A proline in a surface loop of Amphinase-2, a ribonuclease from the frog Lithobates pipiens, marks this binding site, with β-strand residues and a second loop close by. The binder is a helical miniprotein of 81 residues. All structures and binding effects here are computed rather than measured, so they may be mistaken.

Target: KPKEDREWEKFKTKHITSQSVADFNCNRTMNDPAYTPDGQCKPINTFIHSTTGPVKEICRRATGRVNKSSTQQFTLTTCKNPIRCKYSQSNTTNFICITCRDNYPVHFVKTGKC

Starting design: DDDEDDDAGVSEDEYFLRHAIYQAALAVLERDPNALPAAAREFVRLFRRAFGRSNQRRQRRLQRRLLRYLREEARRLRRQQ

Predicted complex (target, then binder):
Amino acid sequence: KPKEDREWEKFKTKHITSQSVADFNCNRTMNDPAYTPDGQCKPINTFIHSTTGPVKEICRRATGRVNKSSTQQFTLTTCKNPIRCKYSQSNTTNFICITCRDNYPVHFVKTGKC
Amino acid sequence: DDDEDDDAGVSEDEYFLRHAIYQAALAVLERDPNALPAAAREFVRLFRRAFGRSNQRRQRRLQRRLLRYLREEARRLRRQQ
């Protein structure tokens, strides 16, 4: 199994989901041990309902570390930790702003254009 | 109290920072309700109710004041070791 890039692999795990919006649940997902260090609830995370290709395409021509806006909209779920690992869930369709390191997405900046 | 639409401009890193400040302020106030100024209580209340969404100018102003006070509290605790 090729390991393309450590930061890109982390980005995929954190931010890209194959689950449908209808089946996605912030509390189930964010409390999965894969996303939650012992006893620490991540304050916010946005999941992109997409395969990896369209997301990677955003960084296709990037050089160095740069924030780029997507040119297409994505279906997104944002989970915000309001209190005691009970997440507020927001489903939207919007552009995304991500950080590219060369042609790899490495950081999710925000929903919407940069 | 302007209720502007603030969600479009807040990065997840800024939200993370606000959440960290919220948790630190909450911990201090739970140990001593009088340890921080009323602005800290207002920041905590606004963050909890709106999850850091609304009143970006007000929240940023309170955040700066609160961060200053939290830094001073941390210095005080180190001096008391």

That proline is Pro43, and Tyr15, Phe16 and His19 of binder helix 2 gather around it. Earlier in the same helix, Glu12 and Asp13 hydrogen-bond to the target's strands, while Asp7 of helix 1 forms a salt bridge with target Lys80.

## Mutant 1: E12V

E12V ranks worse than the starting design and is dropped. Glu12 rests against target Ile44 and Phe108, hydrogen-bonds to the side chain and backbone of Thr46, and pairs its own backbone with that of Val109. Valine's short side chain cannot accept hydrogen bonds, which may be why the binder settles into a different pose, with Val12 against target Lys10.

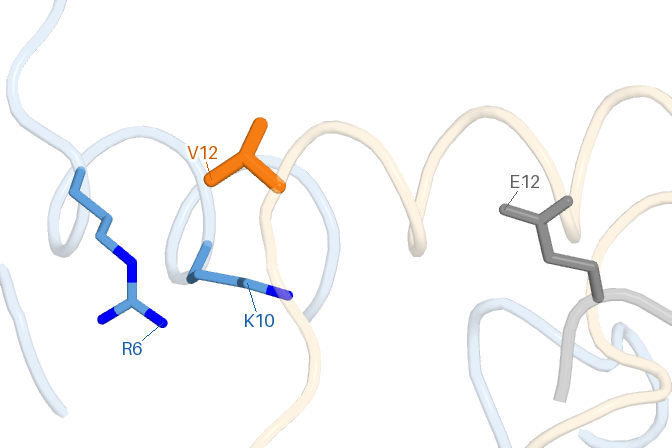
E12V near target Arg6 and Lys10, with the old binder laid onto the new pose, the old side chain gray, the new one orange and target residues blue. Each close-up shows one of several predicted models, with close polar atoms joined by dashes; the text counts only contacts that most of the models share.

## Mutant 2: F16M/Q23R

F16M/Q23R scores above the start and becomes the working design. Where Phe16 touched only target Pro43, the flexible methionine lies along Lys42, Pro43 and Ile44. Further along helix 2, Gln23 had no lasting partner, but Arg23 hydrogen-bonds to the backbone of target Cys41. Binder His19 loses its bond to the backbone of target Asn81. Either mutation, or both, could account for the gain.

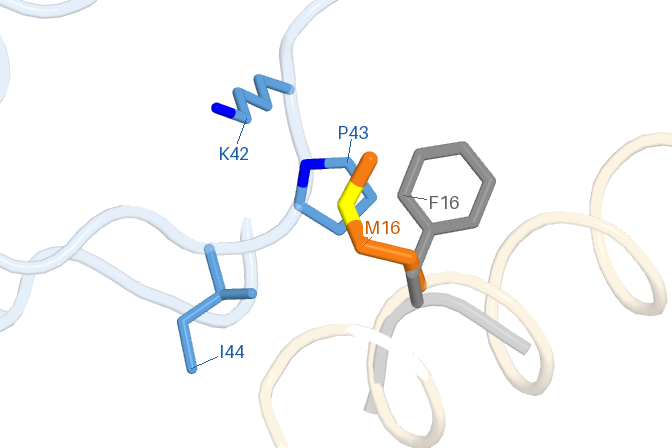
F16M beside target Lys42, Pro43 and Ile44.

## Mutant 3: H19W

With H19W added, the design ranks better again, and the mutation is kept. His19 leaned on target Pro43 alone, whereas tryptophan spans Pro43 and Pro82. Proline rings stack well on aromatic faces, so bridging the two loops probably outweighs the loss of contact between binder Met16 and target Ile44.

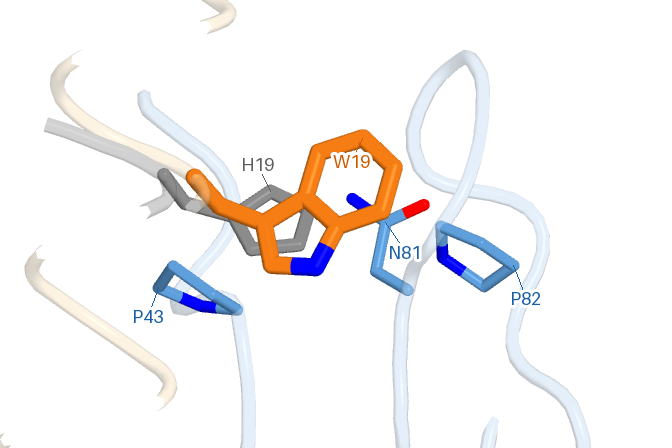
H19W with target Pro43, Asn81 and Pro82.

## Mutant 4: M16E

M16E scores far below the working design. Glutamate still touches target Pro43 but gives up methionine's contact with Lys42, and forms no salt bridge there. The pose shifts, breaking the salt bridges from binder Asp7 and Glu73 to target Lys80 and Arg84, although binder Asp6 takes over at Lys80. A carboxylate seems poorly suited to a spot where the target offers mainly hydrocarbon.

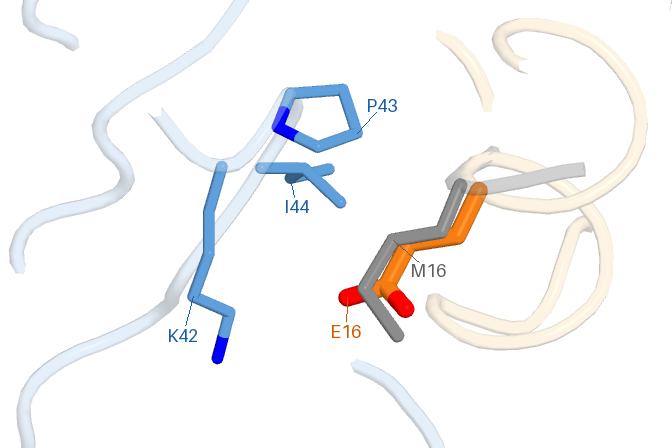
M16E next to target Lys42, Pro43 and Ile44.

## Mutant 5: Y15N

Y15N ranks far worse, so tyrosine stays. Its ring sits against target Pro43, Ile44 and Lys80, and with asparagine the binder can no longer be placed reliably. The small polar amide presumably cannot fill the space between these residues.

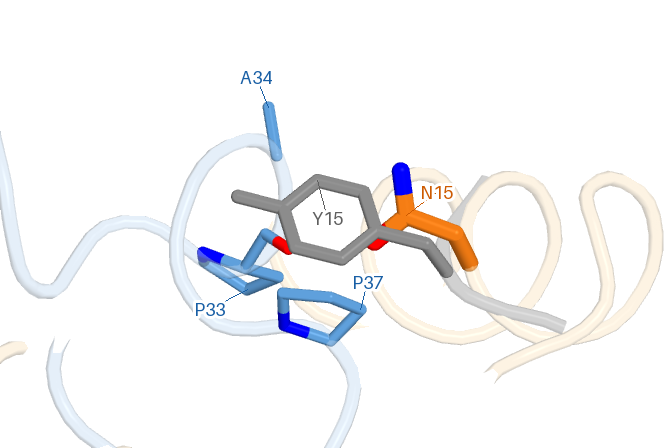
Y15N, with the old binder overlaid on the new pose, near target Pro33, Ala34 and Pro37.

## Mutant 6: M16L/W19H

The pair M16L/W19H scores far below the working design. Leu16 keeps target Pro43 but trades Lys42 for Ile44. His19 touches both target prolines, as tryptophan did, and adds hydrogen bonds to the backbones of Asn81 and Pro82. Elsewhere, binder Glu12 loses target Asn45. The smaller ring and the branched leucine may each cost something, but the contacts do not explain so large a drop.

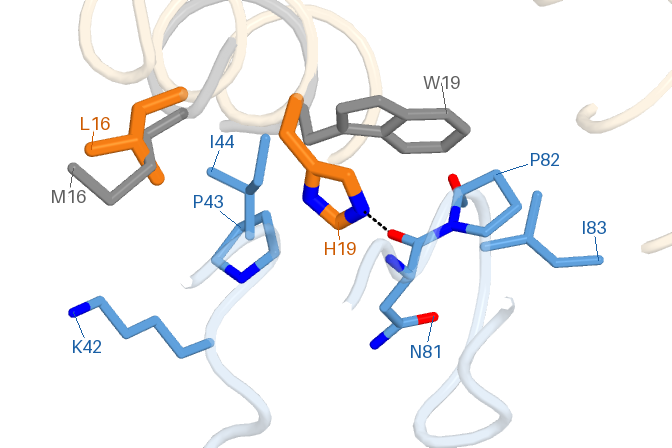
M16L/W19H among target Lys42, Pro43, Ile44, Asn81, Pro82 and Ile83.

## Mutant 7: Y69R

Y69R, in helix 4, ranks about level with the working design and is not adopted. Arginine keeps the tyrosine's contact with target Ile83 and adds a hydrogen bond to the Pro82 backbone. Meanwhile, binder Trp19 exchanges target Pro82 for Asn81, and binder Arg65 bonds to Asn81 but approaches the like charge of target Lys80. The gains and losses may simply cancel.

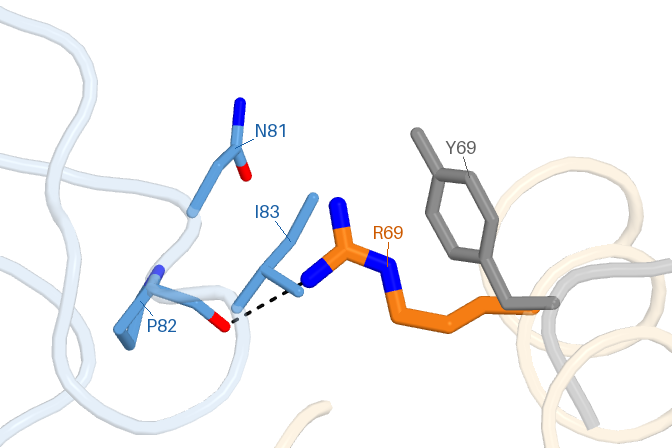
Y69R alongside target Asn81, Pro82 and Ile83.

## Mutant 8: F47V

F47V scores above the working design and is carried forward. Neither residue at this helix 3 position makes sustained contact with the target. Even so, binder Met16 regains target Ile44, and binder Trp19 adds Asn81. A change in the binder's own packing may seat helix 2 more closely, though no direct contact explains the result.

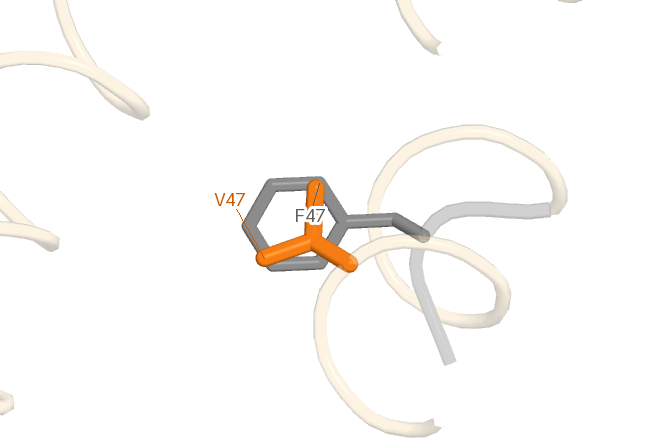
F47V, with no target residue near enough to be drawn.

## Mutant 9: E12V

Made in the current working design, E12V ranks far worse. Glu12 here lies against target Ile44, Asn45 and Phe108 and retains its hydrogen bonds to Thr46 and Val109. With valine, no dependable pose emerges. The mutations adopted so far apparently cannot make up for losing this polar anchor.

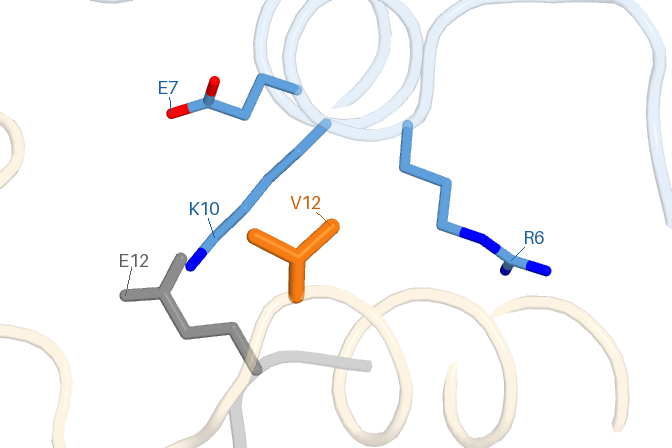
E12V near target Arg6, Glu7 and Lys10, with the old binder superimposed on the new pose.

## Mutant 10: V10D

V10D, in the loop before helix 2, scores below the working design. Both residues only graze target Lys110, so the new charge earns no salt bridge. Some contacts appear, including a hydrogen bond from the backbone of binder Gly9 to Lys110. However, binder Tyr15 and Arg23 lose hydrogen bonds to target Asn81 and Cys41, and Trp19 leaves target Pro82, suggesting that the loop change unsettles the helix.

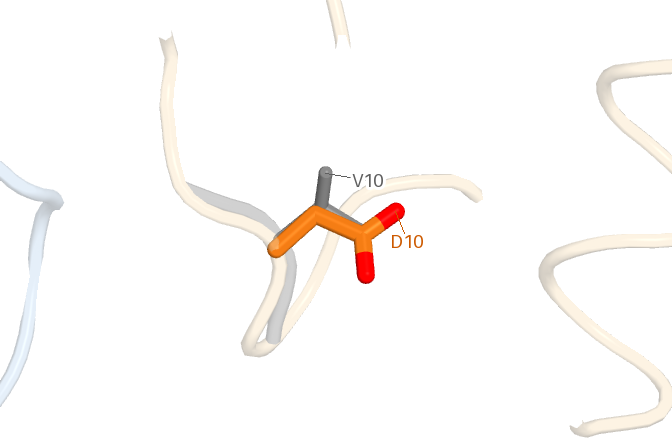
V10D, with no target residue within drawing distance.

## Mutant 11: W19M/R65H

W19M/R65H ranks far worse and leaves the binder's placement uncertain. Trp19 had covered target Pro43, Asn81, Pro82 and Ile83, while Arg65 of helix 4 only brushed Asn81. Loss of the broad indole is the likelier cause, but neither mutation is tested alone.

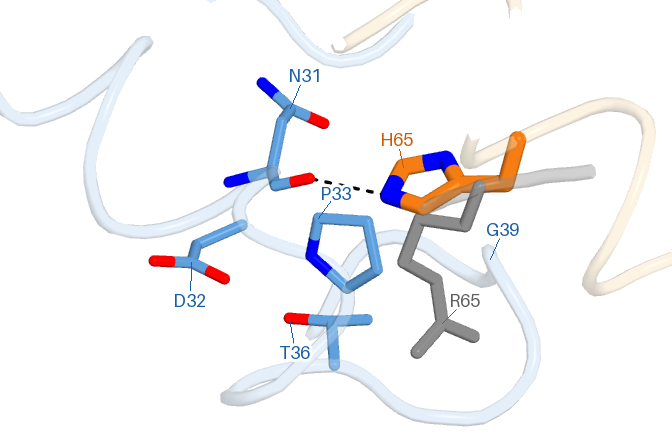
R65H, with the old binder laid onto the new pose, near target Asn31, Asp32, Pro33, Thr36 and Gly39.

## Mutant 12: E12Y/R23T

Together, E12Y/R23T score far below the working design, and the resulting pose is unreliable. Tyrosine replaces the carboxylate at target Thr46 with a bulky ring, and threonine is probably too short to reach target Cys41 as arginine did. The E12V results suggest that losing Glu12 could be enough, although the two effects are not separated here.

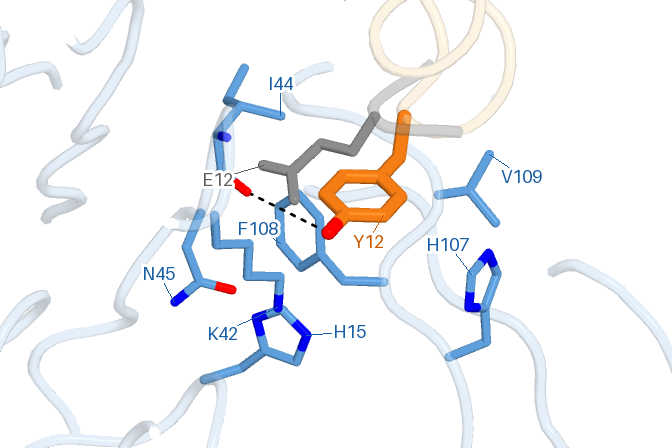
E12Y with target His15, Lys42, Ile44, Asn45, His107, Phe108 and Val109.

## Mutant 13: M16A/R23A

M16A/R23A ranks worse than the working design. Ala16 scarcely reaches target Pro43, where methionine covered Lys42 through Ile44, and Ala23 loses the hydrogen bond to Cys41. Target Lys80 parts from binder Tyr15 and gains a salt bridge with binder Asp5. Side-chain reach appears to matter at one or both mutated positions.

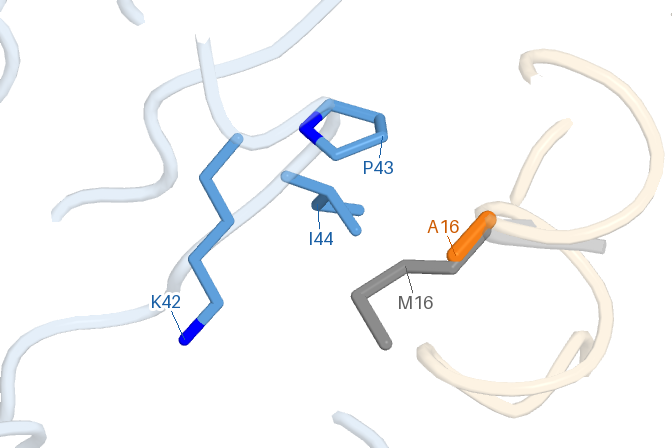
M16A facing target Lys42, Pro43 and Ile44.

## Mutant 14: M16R

M16R scores below the working design, so methionine remains. Arginine holds on to target Ile44 but not Lys42 or Pro43, and binder Tyr15 and Trp19 each lose an interaction with target Asn81. Length alone seems insufficient, and a positive charge may be unwelcome beside Lys42.

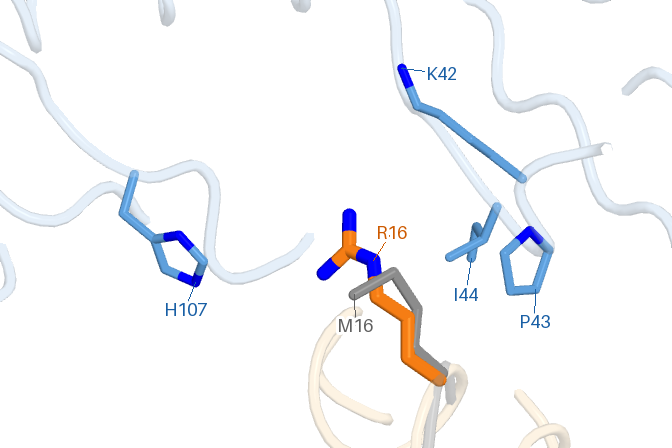
M16R near target Lys42, Pro43, Ile44 and His107.

## The final design and the target's preferences

The best design is mutant 8, which carries F16M/H19W/Q23R/F47V. It ranks far better than the start, and its interface is predicted with moderate confidence.

Final design: DDDEDDDAGVSEDEYMLRWAIYRAALAVLERDPNALPAAAREFVRLVRRAFGRSNQRRQRRLQRRLLRYLREEARRLRRQQ

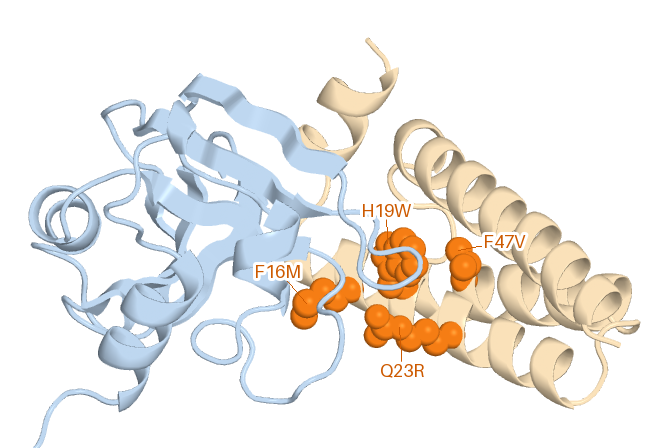
The whole final complex, with the target pale blue, the binder pale orange and side chains that differ from the start as orange spheres.

The predictions favor a helix with a polar anchor followed by a largely nonpolar face. Binder position 12 is best served by glutamate, hydrogen-bonded to target Thr46 and, backbone to backbone, to Val109. Position 15 favors tyrosine, set among target Pro43, Ile44 and Lys80 and bonded to Asn81. Position 19 favors tryptophan across target Pro43 and Pro82. At position 16 the preference is methionine, the only residue tried that lies along target Lys42 as well as Pro43.

Binder Arg23 adds a hydrogen bond to the target backbone, though its benefit is never isolated, and Val47 seems to help indirectly. Salt bridges from binder Asp7 and Glu73 to target Lys80 and Arg84 flank the modelled interface but are not tested directly.

The predictions argue against replacing Glu12 with valine, shrinking the aromatic residues at 15 and 19, or placing either charge at 16. They also give no reward for aspartate at 10 or arginine at 69, so a nearby opposite charge or an extra hydrogen bond is not reason enough for a mutation that disturbs the packing around the target's two prolines.